A single tryptophan sits in a loop near the start of our target's chain, and it marks the site we are looking at. The target is an HTH luxR-type domain-containing protein from Actinomycetes, or possibly one domain of it, and the binder is a nanobody.

Here is the target: MASDEPTAWAGTDLRILALLAEGHTVDAIARHVGLSVRTVRRRLRVVADRLGVETTIESVVHAVRAGLI

And here is the starting design: EVQLVESGGGLVQAGGSLRLSCAASGSISNANAVGWYRQAPGKQRVVVASIHSSGETFYSNSVKGRFTISRDNAKNTVYLQMNSLKPEDTAVYYCWLVSPSRRQYWGQGTQVTVSS

Structure prediction before any mutation:
Amino acid sequence: MASDEPTAWAGTDLRILALLAEGHTVDAIARHVGLSVRTVRRRLRVVADRLGVETTIESVVHAVRAGLI
Amino acid sequence: EVQLVESGGGLVQAGGSLRLSCAASGSISNANAVGWYRQAPGKQRVVVASIHSSGETFYSNSVKGRFTISRDNAKNTVYLQMNSLKPEDTAVYYCWLVSPSRRQYWGQGTQVTVSS
Repeated sequence: MASDEPTAWAGTDLRILALLAEGHTVDAIARHVGLSVRTVRRRLRVVADRLGVETTIESVVHAVRAGLI
Repeated sequence: EVQLVESGGGLVQAGGSLRLSCAASGSISNANAVGWYRQAPGKQRVVVASIHSSGETFYSNSVKGRFTISRDNAKNTVYLQMNSLKPEDTAVYYCWLVSPSRRQYWGQGTQVTVSS
């Protein structure tokens, strides 16, 4: 299958990480991006697995240091 | 626009070594990050290793101590030295670059197969 943004880094996931870096809660982020809290939490678990880290904070730190956000 | 082309994949016995190369069509010296991801069948593409603009390197826990990422800015090339290979390392390996404008670029991938 041809690769696209959902198979690498979806723009929505980068937006969620950026909002976390700005200090927003998951509840507020869900409203901001138009997703359920459950969906935001699920996307964050997938991101953490992609990065081989255990916590959302680690995912945010990695994204900042790699210049993704 | 940056094009990335991986090479060096192949079939190797467990315990063996391979060195992957990724040639970039443009300068990598100012990239926010360069690195390698891998994707096993049926799984998401996950990070293996990266070098960030600060010079910091990152390795996933599954490869620490076995794999070494490096780069040669003069040749616009990123390397992944893979030692002590295990069957669990079997995957398509993708080169990855984040530009200063935060755009992401991916290579076509190179298959690594580790037999027991």

Numbering runs sequentially along each chain, not by an antibody scheme. All the structures and outcomes that follow are computed predictions, plausible but untested by experiment.

That tryptophan is W9. At the start, the nanobody's framework meets it, along with target R50 and L51. CDR2 lies against target H62, R65 and A66, while CDR1 and CDR3 cover the target's last residues, A66 to I69. Every mutation is in the binder, and each variant is made from, and compared with, the best design so far, which we call the template.

## Variant 1: CDR2 and CDR3

We begin with H52->T, F58->H and R102->V. In the template, H52 rests on target R65 and A66, F58 on target H62, and R102 on target I69. Predicted binding is greatly reduced. No reliable pose emerges, and we cannot divide the blame among the mutations.

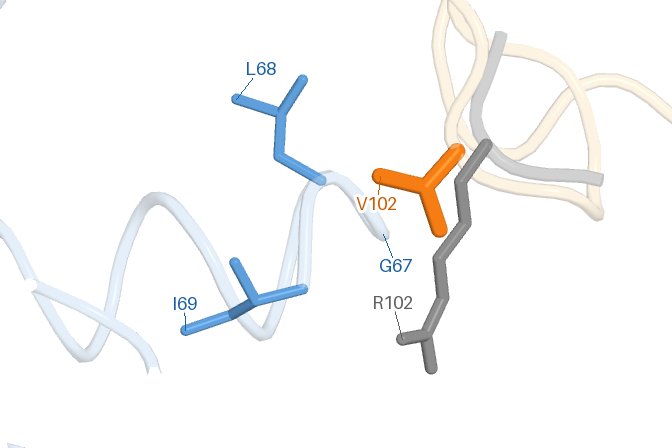
R102->V, overlaid on the template's pose near target G67, L68 and I69, with the old side chain gray, the new one orange and target residues blue. In every panel, a dashed line is a polar contact in that particular model; the text follows the consensus of the predictions, so the two can differ.

## Variant 2: Position 104

Q104->M replaces a CDR3 glutamine that lies against target W9 and L68. The result is sharply reduced predicted binding, with no settled placement on the target. Methionine has a similar length but no amide, so the polar end may matter.

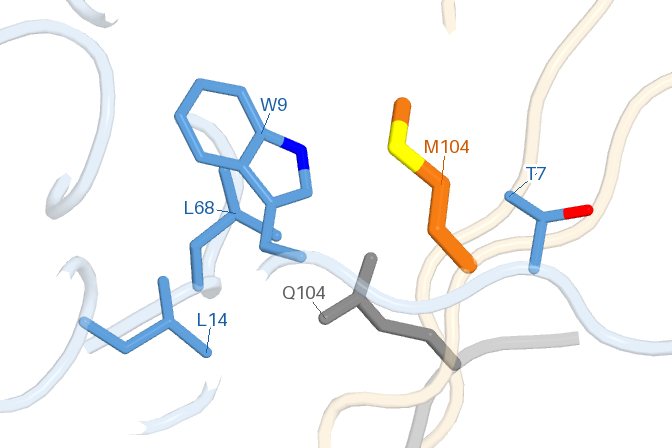
Q104->M beside target T7, W9, L14 and L68.

## Variant 3: Position 98

Also in CDR3, V98 leans on target L68. With V98->L, predicted binding is much reduced. Leucine touches target G67 as well as L68, but binder N32 and A33 lose their packing on target G67 and A66. Despite some gains elsewhere, the longer side chain may be nudging CDR1 away.

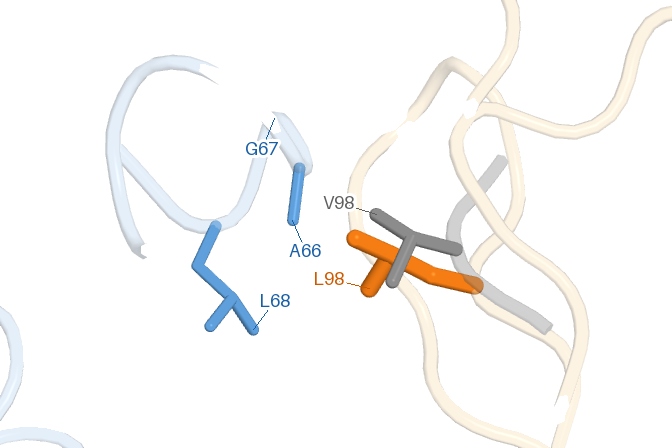
V98->L with target A66, G67 and L68.

## Variant 4: Threonine at 98

V98->T keeps the branched shape that meets target L68 and exchanges a methyl for a hydroxyl. Predicted binding is greatly reduced, and the complex becomes uncertain. A polar group is probably a poor partner for the target's leucine.

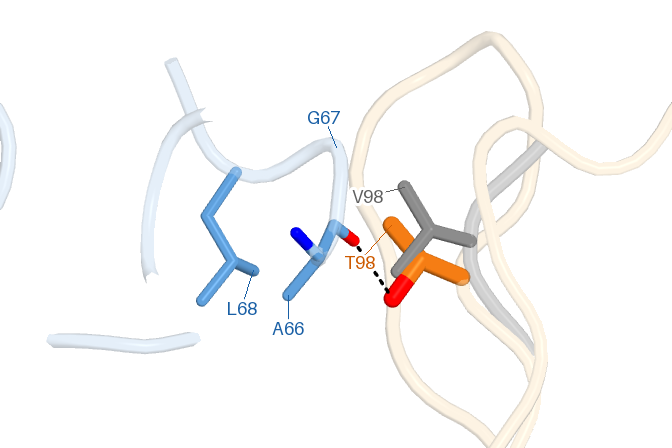
V98->T near target A66, G67 and L68.

## Variant 5: Position 32

Over in CDR1, N32 touches target G67 and hydrogen-bonds to its backbone. N32->Y leaves predicted binding strongly reduced. The ring lies on target A66 and G67 without that bond, and CDR3 loses packing from V98 and R102. Backbone bonds appear elsewhere, but a small amide seems to suit this glycine better than a bulky ring.

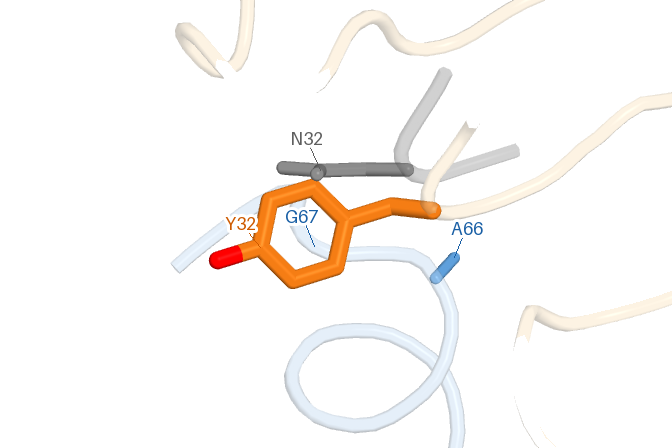
N32->Y against target A66 and G67.

## Variant 6: Along CDR3

Now take V98->G, R102->H and Q104->F together. V98 contacts target L68, R102 target I69, and Q104 target W9 and L68. We get a large reduction in predicted binding and no trustworthy pose. Glycine could loosen the loop and the rings could crowd it, but neither effect is isolated.

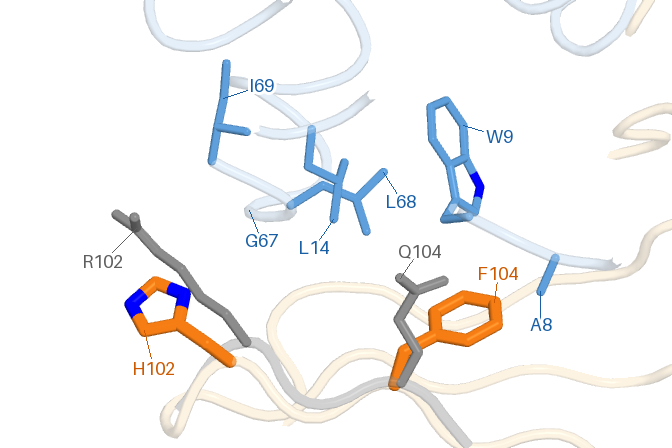
Q104->F and R102->H, overlaid on the template's pose near target W9, L68 and I69.

## Variant 7: CDR1 and CDR2

Here N32->Y comes with S50->N and F58->I. N32 bonds to the backbone of target G67, S50 grazes target H62, and F58 rests against that same histidine. Predicted binding is heavily reduced, with no dependable contacts to inspect. The tyrosine, already costly alone, may be explanation enough.

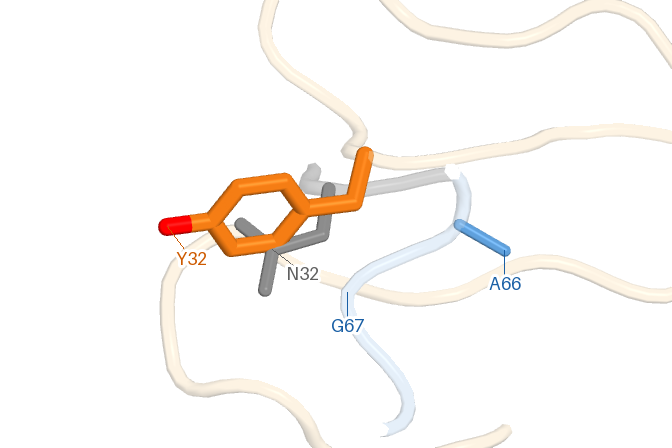
N32->Y beside target A66 and G67.

## Variant 8: Positions 56, 58 and 102

E56->Q, F58->Y and R102->K each swap in a chemical relative. E56 forms a salt bridge with target R65, while F58 and R102 lie on target H62 and I69. Predicted binding is reduced.

Tyrosine keeps the histidine contact and adds a hydrogen bond to the backbone of target L51. However, Q56 and K102 only brush the target, and binder Q44 loses its bonds to target D49 and R50. Those losses plausibly outweigh the gain.

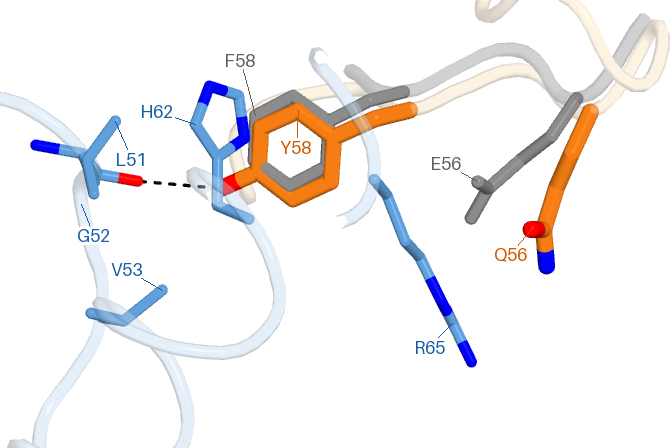
F58->Y and E56->Q among target L51, H62 and R65.

## Variant 9: Position 50

S50->P changes the CDR2 serine that just reaches target H62. Predicted binding is greatly reduced. Proline makes no lasting target contact, and the framework contacts shift: binder W106 gains target P6 and T7, while binder Q44 loses bonds to target V46 and D49. Lacking a backbone NH, proline may distort its strand.

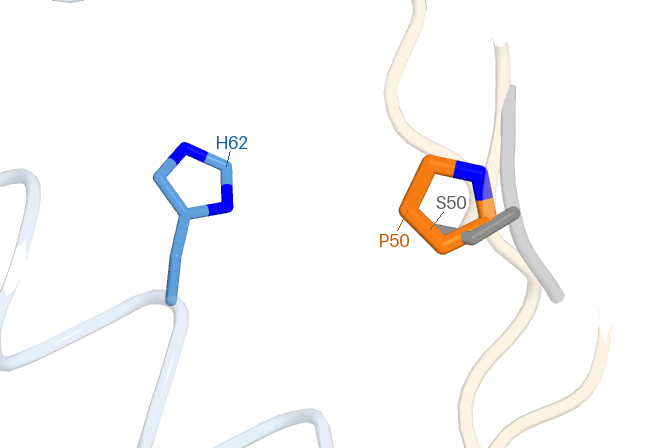
S50->P opposite target H62.

## Variant 10: Position 58

What happens with F58->A, at the ring that lies on target H62? Predicted binding is sharply reduced. Alanine has no stable hold on the target, and binder Q44 loses its bond to target D49. A methyl group is presumably too short to reach the histidine.

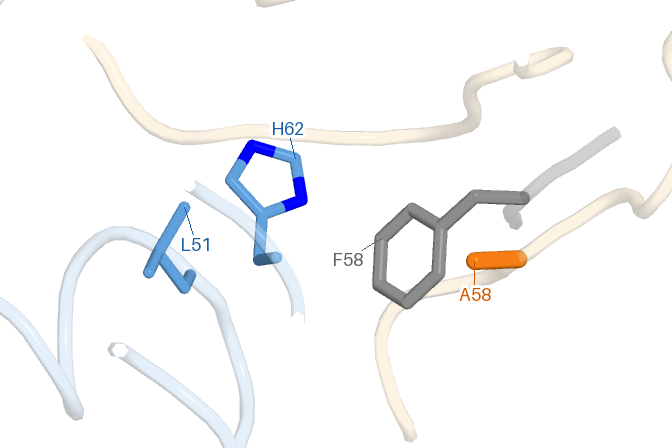
F58->A with target L51 and H62.

## Variant 11: Isoleucine at 98

V98->I adds one carbon to the side chain touching target L68. Predicted binding is much reduced, and the nanobody finds no convincing position. Isoleucine is hydrophobic and branched like valine, which suggests there is little spare room here.

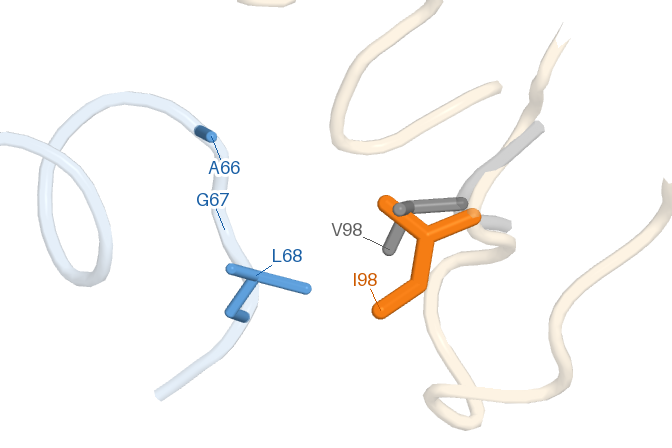
V98->I alongside target A66, G67 and L68.

## Variant 12: Across the CDRs

This variant combines N32->K, H52->Y and V98->F. On the target, N32 meets G67, H52 meets R65 and A66, and V98 meets L68. The reduction in predicted binding is large, and the pose is unresolved. Every replacement is bigger, so crowding is a reasonable guess.

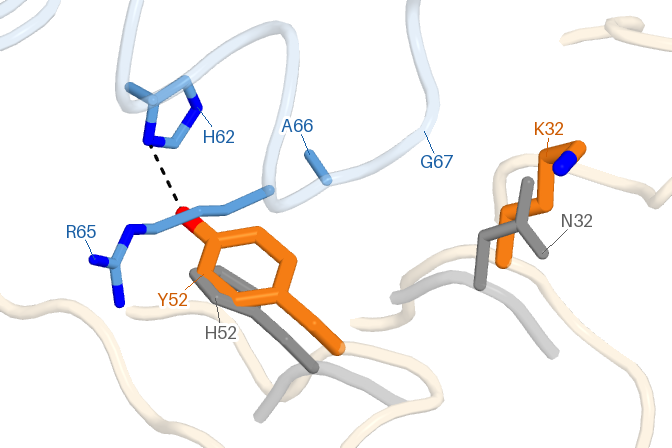
H52->Y and N32->K around target H62, R65, A66 and G67.

## Variant 13: Positions 50, 58 and 102

Next come S50->N, F58->Y and R102->K. S50 skims target H62, F58 sits against it, and R102 contacts target I69. Together they reduce predicted binding.

N50 now hydrogen-bonds to target H62, and Y58 to the backbone of target L51, but K102 scarcely reaches the target's tail. As in variant 8, the lysine is a suspect, though it is not tested alone.

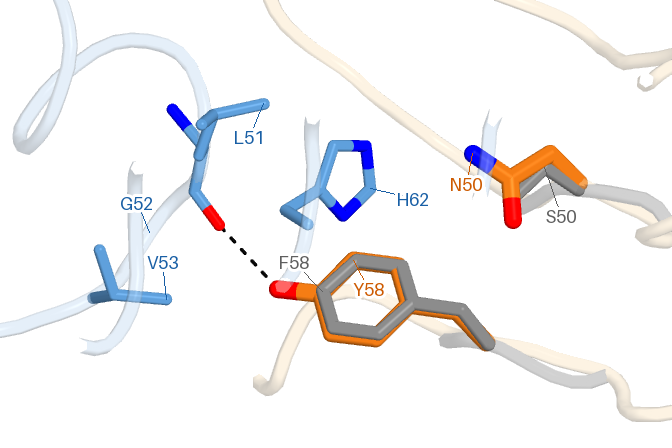
F58->Y and S50->N near target L51, G52, V53 and H62.

## Variant 14: Asparagine at 58

F58->N puts an amide in place of the ring on target H62. Predicted binding is strongly reduced. Asparagine leaves the histidine and only grazes target R65, and binder Q44 loses its bond to target D49. As with alanine, missing ring packing is the likely cause.

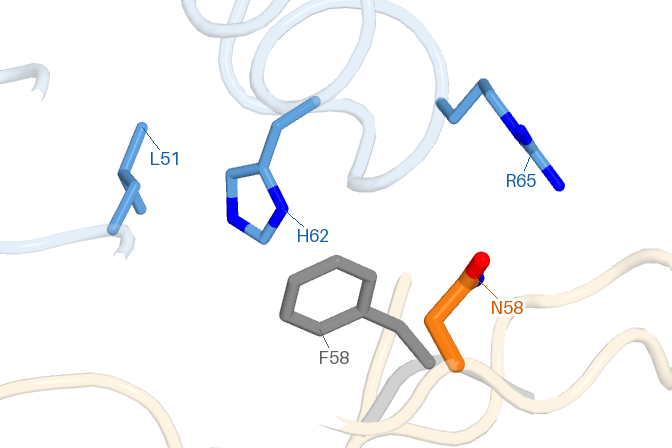
F58->N with target L51, H62 and R65.

## Variant 15: Positions 33, 58 and 96

Consider A33->M, F58->Y and W96->I, whose original residues touch target A66, H62 and L68, respectively. Predicted binding is improved, and all three mutations enter the template.

M33 stays on target A66, and Y58 keeps target H62 while bonding to the backbone of target L51. I96 has no persistent target contact, and binder V98 and Q104 also let go of target L68. Q104 gains a bond to the backbone of target W9, and target R50 trades a bond with binder Q44 for one with the backbone of binder R45. The new bonds may drive the gain, but this variant cannot single out a mutation.

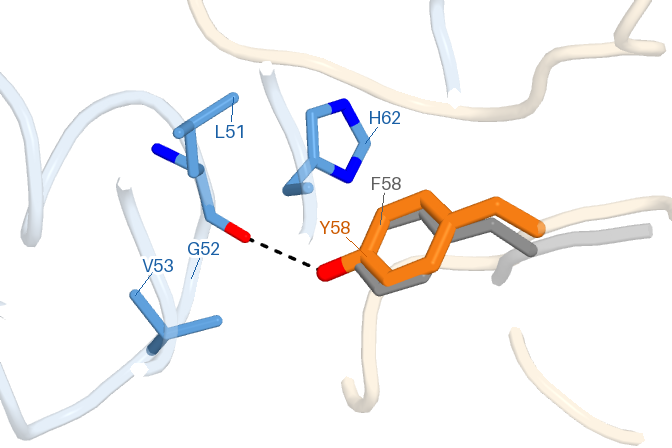
F58->Y beside target L51, G52, V53 and H62.

## Variant 16: Isoleucine at 104

In the new template, Q104 both lies against target W9 and bonds to its backbone. With Q104->I, predicted binding is greatly reduced and no clear pose remains. Neither isoleucine nor methionine offers the amide's hydrogen bonding, which may explain both results.

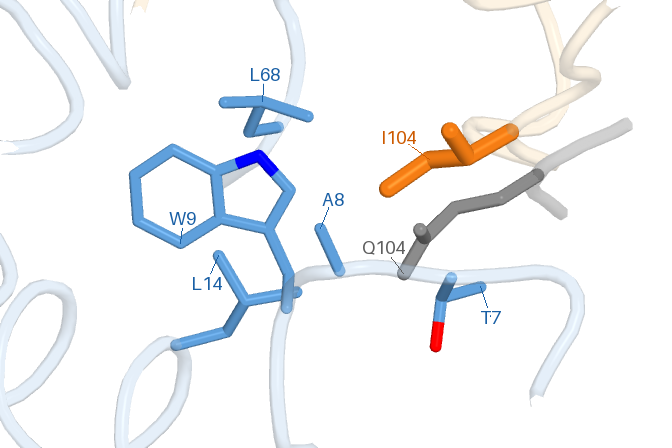
Q104->I among target T7, A8, W9, L14 and L68.

## Variant 17: Histidine at 50

S50->H places a ring where serine lightly touches target H62. This improves predicted binding, and the histidine joins the template.

H50 itself only brushes target L51 and A66. Elsewhere, binder Q44 regains its bond to target R50, V98 returns to target L68, and W106 picks up target T7, while binder R45 loses bonds to target T7 and R50. The histidine's own contacts explain little; it may adjust how the nanobody sits.

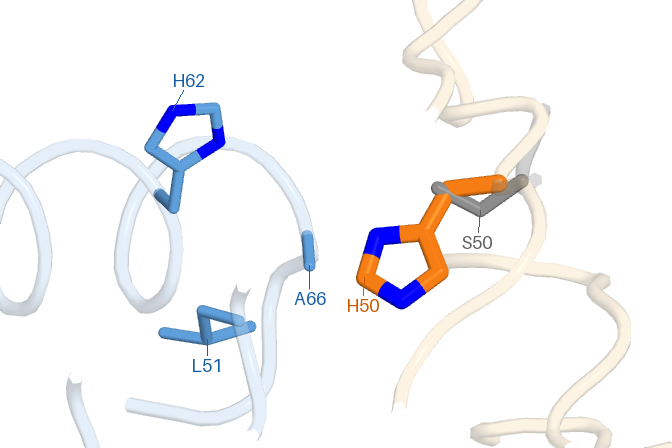
S50->H near target L51, H62 and A66.

## Variant 18: Phenylalanine at 58

Y58 rests on target H62 and bonds to the backbone of target L51. Under Y58->F, predicted binding is reduced. The ring still meets the histidine, and the hydrogen bond is the only contact lost. That is good reason to think the hydroxyl helps in this template.

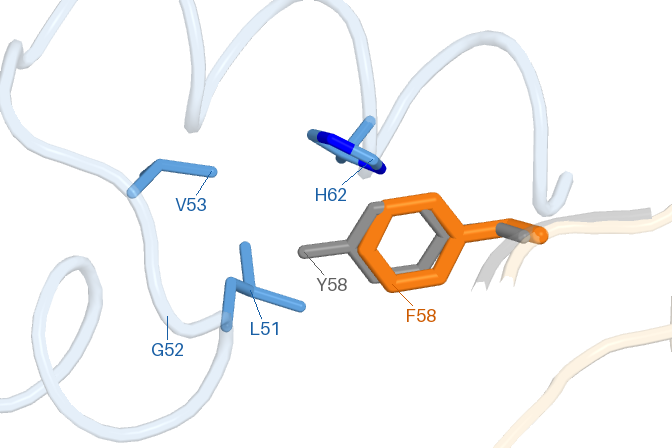
Y58->F with target L51, G52, V53 and H62.

## Variant 19: Alanine at 98

V98->A shortens the side chain resting on target L68. Predicted binding is sharply reduced, leaving no credible pose. Alanine probably leaves a gap where the larger residues seem to crowd.

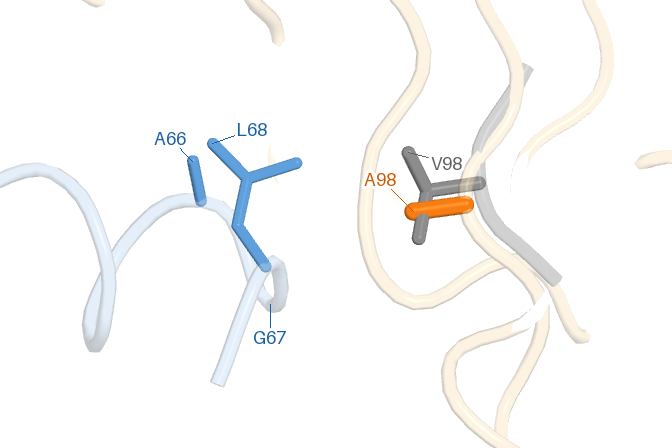
V98->A beside target A66, G67 and L68.

## What this target wants

The best design is variant 17, carrying A33->M, S50->H, F58->Y and W96->I. Its predicted binding is greatly improved over the start, and its interface is modelled with confidence.

Here is its sequence: EVQLVESGGGLVQAGGSLRLSCAASGSISNANMVGWYRQAPGKQRVVVAHIHSSGETYYSNSVKGRFTISRDNAKNTVYLQMNSLKPEDTAVYYCILVSPSRRQYWGQGTQVTVSS

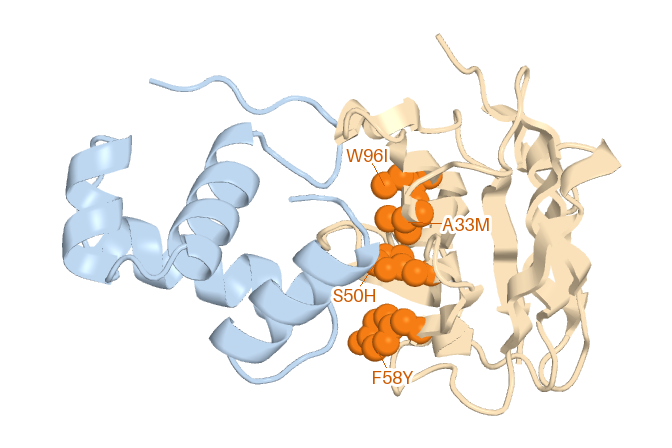
The final complex, with the target pale blue, the binder pale orange and the side chains changed from the start as orange spheres.

The predictions favor a binder that pairs close packing with hydrogen bonds to the target's backbone. That means tyrosine at 58, with its ring on target H62 and its hydroxyl toward target L51. It also means amides at 104 and 32: glutamine for target W9 and asparagine for target G67. At 98, beside target L68, they favor valine over every smaller, larger or more polar replacement tried. Histidine is preferred at 50, perhaps indirectly, while M33 and I96 are supported only as part of a combination.

The binder's framework carries much of the remaining interface, with Y37, Q44, V46 and V47 around target R50, and W106 on target T7 and A8, though none of these is varied. Binder H52 on target R65 and A66, the acidic E56 opposite target R65, and the long R102 at target I69 look worth keeping, but their evidence comes only from combined mutations.

The predictions argue against proline at 50, small side chains at 58, a bulky ring at 32 and hydrophobic replacements at 104. They also caution against judging a variant by its new hydrogen bonds alone, since the same tyrosine bond appears with both improved and reduced predicted binding, depending on what else changes.